The starting design is a 113-residue nanobody (VHH) modelled against bacterial p-cresol methylhydroxylase.

Target: MKSAIRTTIAMAALLGAALPAAGAEPEGKEVFDRYCIHCHGPGNETPGTLQLARTRGKELALLTERTDLAPEYIRHVVRHGLRSMPAFVPSELTDAHLEALVRYLTAGR

Starting nanobody: QVQLVESGGGLVQPGRSLRLSCAASGYTVSDYSNAWYRQAPGKQRELVASIFDDGTTTYADSVKGRFTISRDNGKNTVYLQMNSLKPEDTAVYYCNVLDRPYWGQGTQVTVSS

Predicted starting complex, target first:
């Protein structure tokens, strides 16, 4: 009589191995929407956009419409703050999230 | 209107120094973050040095220790002191305001033996 020892193939699906295919890093828009949009969103009443309108002019006020922001400038301001804008430490906004944000804000170039 | 006028470029031998100047009008240099970029033939423009409105400076790795960015608020001018120049520093150098879309005409720096 043949043994019925049935080895179940671990359907390891390797879905874990497909982590990169599931968007391993947050999109820069998601980072912006989580940390930035409440101050830098559209409209004349968000405090970051309003302050930039006063200091830089209306044409440069909305960050998501800018095509001229230098990546190093974004990194500096996010990590060190600017006037009333708070600094974001790496435990709050990781380096990987910062780079995604930089790519998002500079992609319209 | 913002105007940026670069000067101080020239032809120099390797190991020599140049000082670039960026005379600004239409804004106060101490209220903004200023930068120097360079563009070699056939290459993309690259950030060389920045001086932020809080006085912090940063440099590209290729120029760290050789180049110094500074400003003179009384003259409304941003400087780039370039020491120990190398042939690979040959480029057109531009000054810029980091969060505004203004560029000067540039000044040529050529380092050749």
């Amino acid at each position: 009589m043949k043994s019925a020892i049935r080895t179940t193939i671990a359907m390891a699906a390797l879905l874990g191995a497909a982590l990169p295919a599931a968007g391993a890093e947050p999109e820069g828009k998601e980072v912006f929407d989580r940390y930035c949009i409440h101050c830098h969103g559209p409209g004349n009443e968000t405090p970051g956009t309003l302050q930039l309108a006063r200091t830089r002019g209306k044409e440069l006020a909305l960050l998501t419409e800018r095509t001229d922001l230098a990546p190093e400038y974004i990194r500096h301001v996010v990590r060190h703050g600017l006037r009333s804008m708070p600094a974001f430490v790496p435990s709050e906004l990781t380096d990987a999230h910062l780079e995604a944000l930089v790519r998002y804000l500079t992609a319209g170039r | 209107q913002v105007q940026l006028v670069e000067s101080g470029g020239g032809l120099v031998q390797p190991g020599r120094s140049l000082r670039l100047s960026c005379a600004a009008s239409g804004y106060t240099v101490s209220d903004y973050s200023n930068a120097w970029y360079r563009q070699a033939p056939g290459k993309q423009r690259e950030l060389v040095a920045s001086i932020f409105d809080d006085g912090t400076t940063t440099y590209a790795d290729s120029v760290k220790g050789r180049f110094t960015i500074s400003r003179d608020n009384g003259k409304n001018t941003v400087y780039l002191q370039m020491n120990s120049l190398k042939p690979e520093d040959t480029a057109v150098y531009y000054c810029n305001v980091l969060d505004r879309p203004y560029w000067g005409q540039g000044t040529q720096v050529t380092v050749s033996s």

Residues are numbered sequentially along each chain, not by an antibody scheme. The nanobody's CDR1 meets target T55, R56 and Y73, its CDR2 lies against Y73 and H76, and its CDR3 spans R56, L60, R66, D68 and Y73. Framework residue L47 touches target E72. All structures and binding outcomes here are computed, and none has been measured. Every mutation is made in the nanobody, on the best design so far, called the parent.

D54K reverses the charge of a CDR2 aspartate that hydrogen-bonds to target H76. Set against the parent, the mutant is predicted to be a weaker binder. It has no reliable pose, so its contacts are unknown, but lysine cannot accept a hydrogen bond from histidine as a carboxylate can.

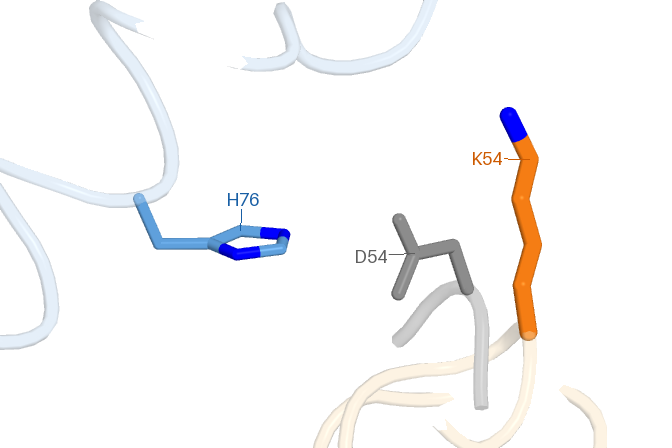
D54K beside target H76, with the old side chain in gray, the new one in orange and the target in blue. These views use one predicted model apiece and draw its polar contacts as dashes; the text counts only contacts that most of the models share.

S33Y enlarges a CDR1 serine that rests against target Y73. When it is introduced, predicted binding is weakened. The model cannot place this mutant with confidence; there may be too little room beside the target's tyrosine for another ring.

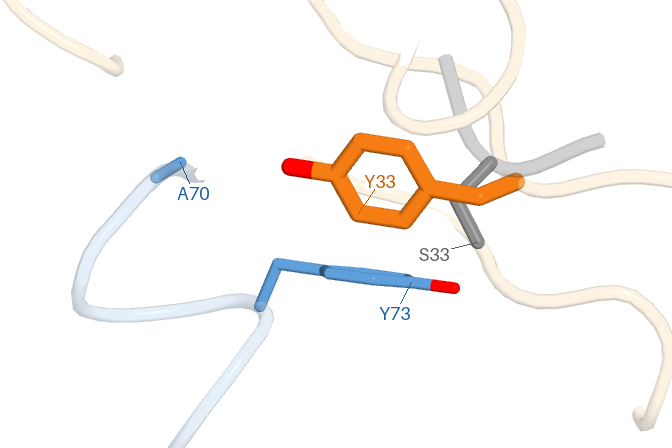
S33Y with target A70 and Y73.

P101A replaces a CDR3 proline that touches target L60 and D68. If it were made, binding would probably be about the same. Alanine keeps the D68 contact and gives up L60, suggesting that neither the proline ring nor its contact with L60 is essential. The parent stays.

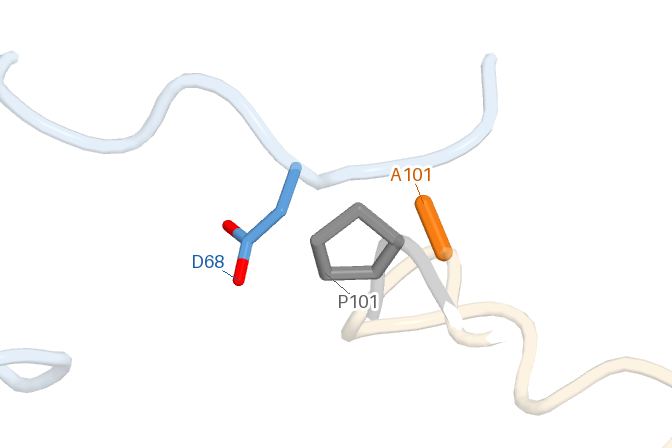
P101A with target D68, the old binder laid onto the new pose.

L98I swaps a CDR3 leucine lying against target Y73 for its isomer. The computed effect on target engagement is a reduction. No dependable pose emerges. Isoleucine is similarly hydrophobic but branches closer to the backbone, so shape probably matters here.

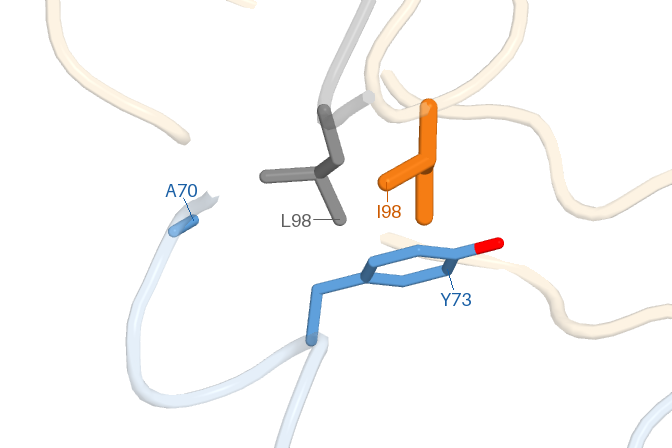
L98I with target A70 and Y73.

F52N puts a small amide in place of the CDR2 phenylalanine that contacts target Y73 and H76. The mutation is expected to make the nanobody a less potent binder. Its placement is uncertain, but asparagine presumably cannot supply the broad nonpolar face that suits these aromatic neighbors.

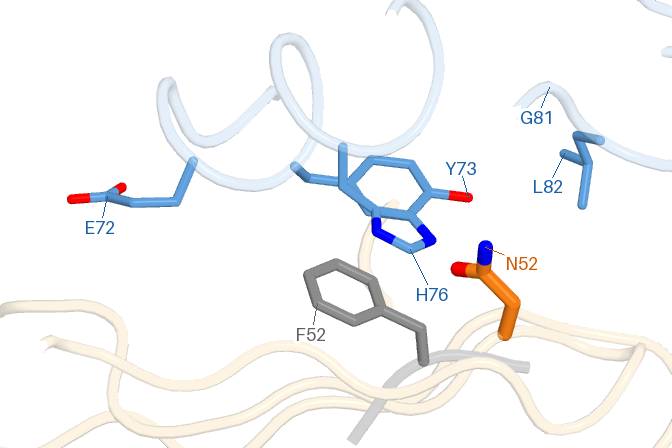
F52N with target E72, Y73, H76, G81 and L82.

T56I removes the hydroxyl from a CDR2 threonine that touches target H76, and lengthens the side chain. Predicted affinity is increased relative to the parent. Isoleucine retains H76 and reaches target H80, probably burying more surface along this helix while preserving threonine's branched shape. The mutant becomes the parent.

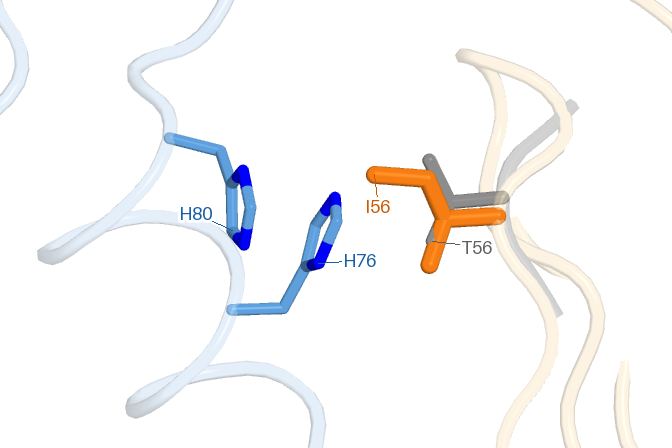
T56I with target H76 and H80.

F52T shrinks the phenylalanine, which in this parent contacts target E72 as well as Y73 and H76. The mutant is predicted to be a far weaker binder. It yields no trustworthy pose. Like asparagine, threonine is probably too small and polar to stand in for the ring.

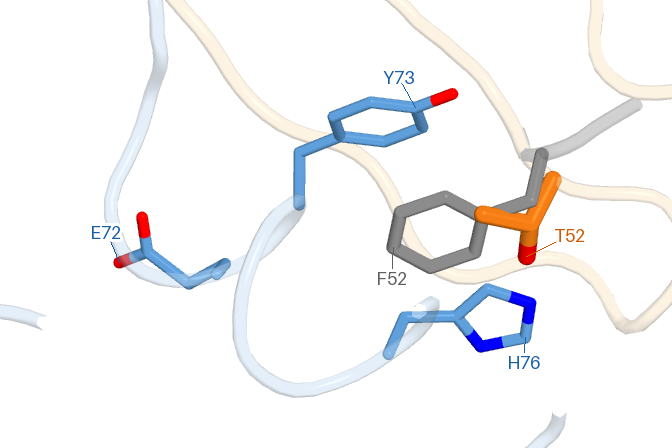
F52T with target E72, Y73 and H76.

P101L exchanges the CDR3 proline, still touching target L60 and D68, for leucine. With this mutation, modelled binding is improved. Leucine lies along target D68, L69 and A70 and forms a backbone-to-backbone hydrogen bond with D68. Elsewhere, nanobody Y37 gains a hydrogen bond to target E72 and L98 comes to touch that residue, while D99 loses some packing against target R56. Leucine has the backbone NH that proline lacks, but so does alanine, which brought no gain, so the larger side chain probably helps seat the loop. P101L is carried forward.

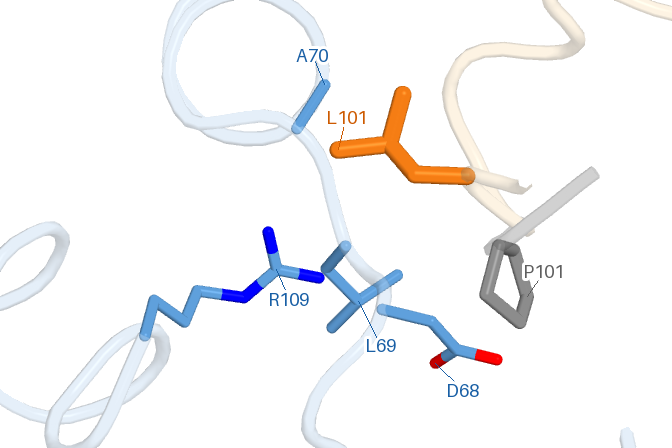
P101L with target D68, L69, A70 and R109, the old binder laid onto the new pose.

L98Y places an aromatic ring where leucine now touches target A70, E72 and Y73 and shares a backbone hydrogen bond with A70. Binding would probably be compromised. Tyrosine keeps the same neighbors but loses the hydrogen bond, and nanobody L101 loses its bond to target D68 and its contacts with L69 and A70. The bulkier ring appears to push CDR3 off the target's loop.

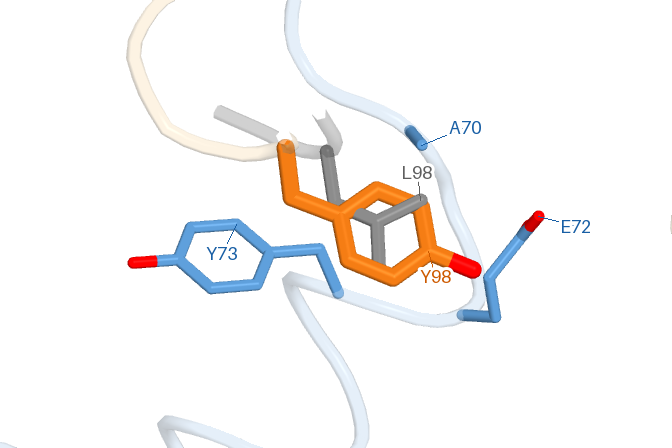
L98Y with target A70, E72 and Y73.

D53E adds a methylene to a CDR2 aspartate that only grazes target L82. The predicted effect is better engagement of the target. Glutamate forms salt bridges with target R56 and R83, hydrogen-bonds to Y73 and settles against L82. Since the charge is unchanged, the gain most likely comes from reach. This mutant is the new parent.

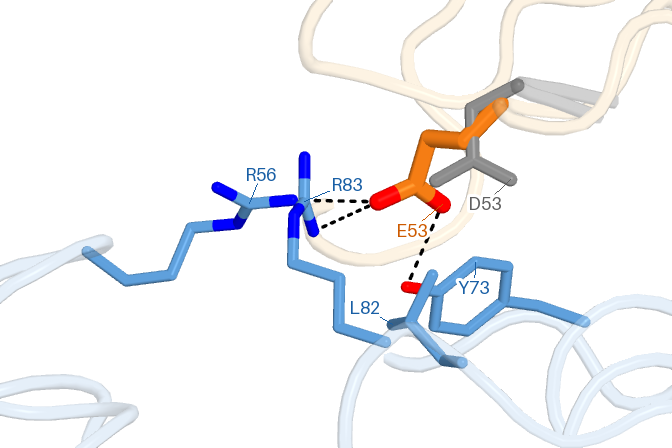
D53E with target R56, Y73, L82 and R83.

D31N neutralizes a CDR1 aspartate whose backbone hydrogen-bonds to target R56. The mutant is expected to bind about as potently as the parent. The bond persists, as befits a main-chain interaction, and the charge seems to contribute little. The parent keeps D31.

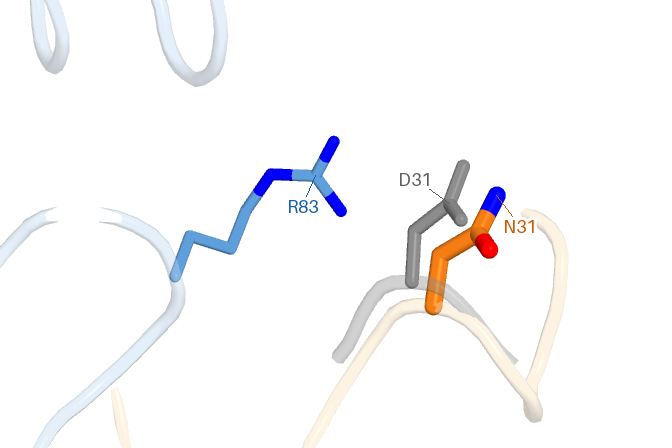
D31N with target R83.

L98Y is now made in the parent carrying E53, where the leucine touches target A70 and Y73 and bonds to the A70 backbone. Computed affinity is sharply decreased. Tyrosine stays against both residues but again loses that bond. Nanobody Y32 gains a hydrogen bond to target R56, whereas D31 loses its bond to R56, E53 its salt bridge to R56, and L101 its bond to target D68. A poor fit at position 98 thus seems to unsettle all three CDRs.

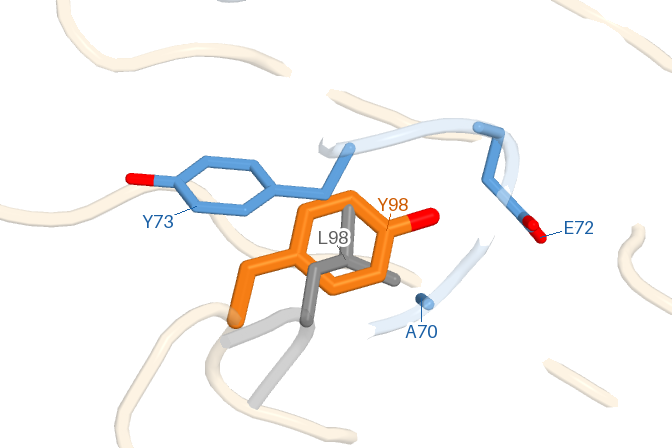
L98Y in the E53 parent, with target A70, E72 and Y73.

F52L substitutes an aliphatic side chain for the ring that contacts target Y73 and H76. Compared with the parent, this is predicted to be a much weaker binder. Leucine touches only H76, and nanobody D54 loses its hydrogen bond to that histidine. Taken with the asparagine and threonine mutants, this suggests that the site needs phenylalanine's size and flat face as well as its hydrophobicity.

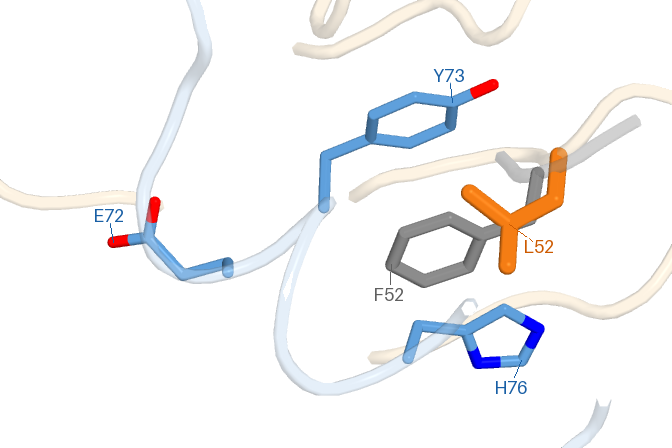
F52L with target E72, Y73 and H76.

L101Y replaces the leucine that runs along target D68, L69 and A70 and bonds to the D68 backbone. Once it is introduced, predicted binding is weakened. Tyrosine touches only D68, without the hydrogen bond. Its rigid ring probably cannot lie as close to the loop, so size alone does not explain leucine's advantage.

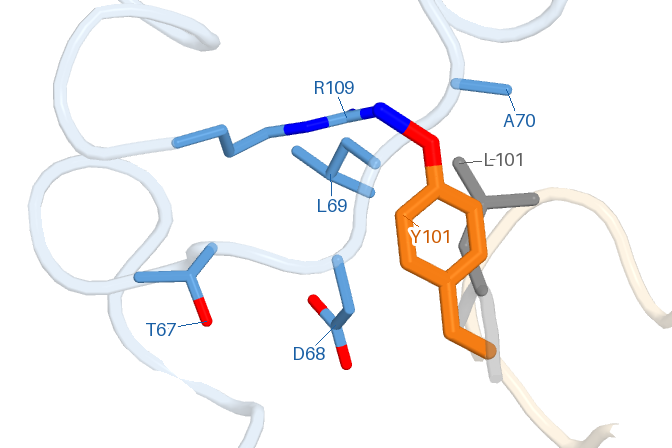
L101Y with target T67, D68, L69, A70 and R109.

L101D puts a negative charge in place of the same leucine and its contacts with target D68 through A70. Binding would probably suffer. Aspartate retains only a contact with D68 and loses the backbone bond, although nanobody E53 gains packing against target Y73. A carboxylate is likely a poor match both for the acidic D68 and for the nonpolar residues after it.

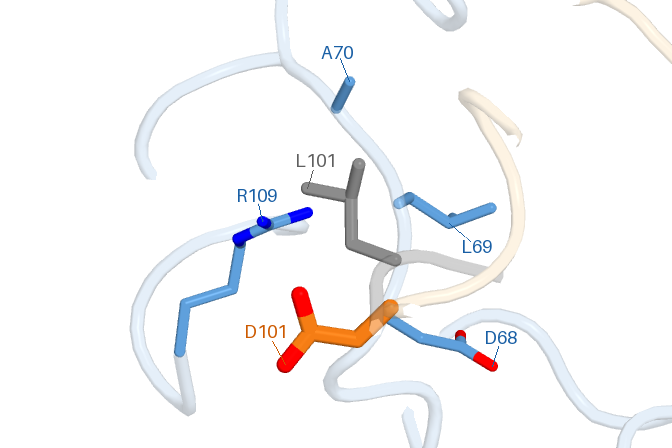
L101D with target D68, L69, A70 and R109.

L98F introduces a ring without tyrosine's hydroxyl where leucine meets target A70 and Y73 and bonds to the A70 backbone. The modelled effect is a large reduction in engagement. Phenylalanine still touches both residues, but the backbone bonds from position 98 to target A70 and from L101 to target D68 disappear. This points to ring bulk, more than the hydroxyl, as the trouble with tyrosine.

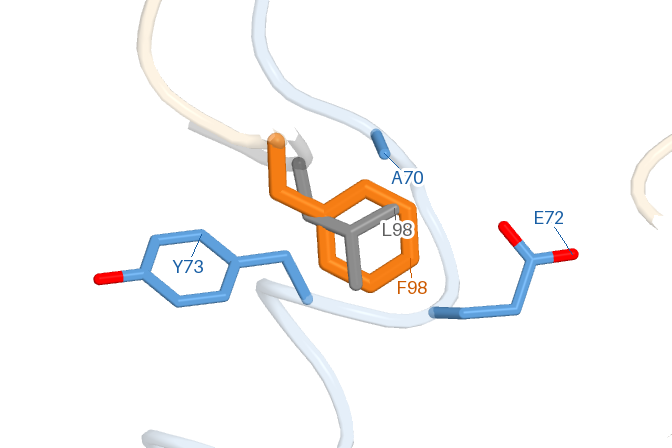
L98F with target A70, E72 and Y73.

D99G removes a CDR3 side chain that forms a salt bridge with target R56 and rests against R56 and Y73; the residue's backbone also bonds to target R66. The mutant is expected to be far less potent at binding. Only the R66 bond survives, and nanobody L101 loses its bond to target D68 and its contact with A70. The lost charge pair, lost packing and glycine's flexibility may all contribute, and this mutant cannot separate them.

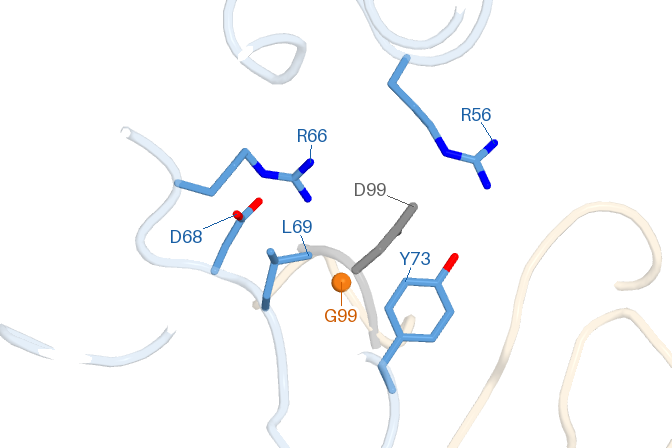
D99G with target R56, R66, D68, L69 and Y73.

T58I alters a CDR2 threonine that has no lasting contact with the target. Predicted affinity roughly matches the parent's. Isoleucine makes no steady contact either, so its added nonpolar surface presumably goes unused. The mutation is not kept.

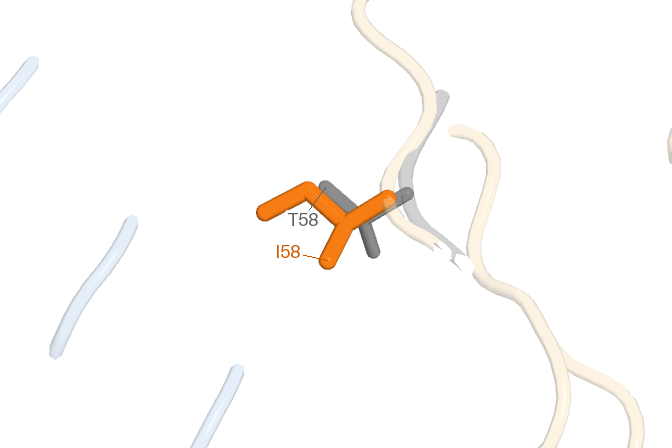
T58I, with no target residue close enough to be drawn.

The best design overall carries D53E, T56I and P101L. It is predicted to bind far better than the starting nanobody, although its interface is modelled with only moderate confidence. In this model I56 rests against target H76, and its earlier contact with H80 is no longer seen.

Final nanobody: QVQLVESGGGLVQPGRSLRLSCAASGYTVSDYSNAWYRQAPGKQRELVASIFEDGITTYADSVKGRFTISRDNGKNTVYLQMNSLKPEDTAVYYCNVLDRLYWGQGTQVTVSS

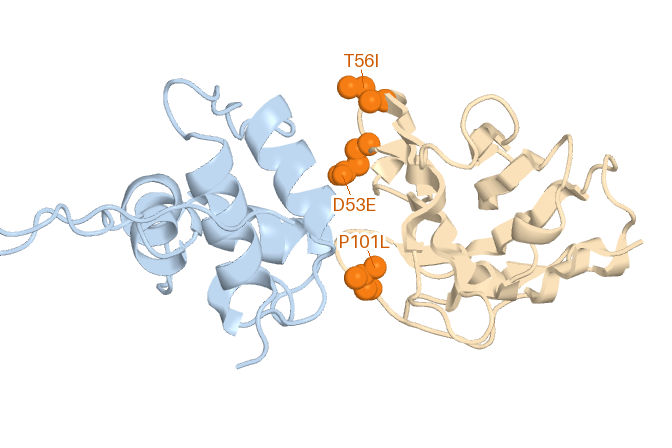
The final complex, with the target in pale blue, the nanobody in pale orange and the side chains that differ from the start as orange spheres.

For this target, the predictions favor a binder that fits closely around the helix bearing Y73 and H76 and offers acidic groups to the arginines nearby. Against the helix, they favor phenylalanine at nanobody position 52, a small residue such as serine at 33, aspartate at 54 and a branched hydrophobic residue such as isoleucine at 56. For the charges, they favor aspartate at 99, paired with target R56, and glutamate at 53, long enough to reach target R56 and R83. Along the target's loop from D68 to A70, they favor leucines at 98 and 101, which combine nonpolar contact with backbone hydrogen bonds.

The predictions disfavor smaller residues at 52, tyrosine at 33, lysine at 54, isoleucine or aromatic rings at 98, glycine at 99, and tyrosine or aspartate at 101. Positions 31 and 58, whose side chains do little at the interface, appear tolerant of the changes tried.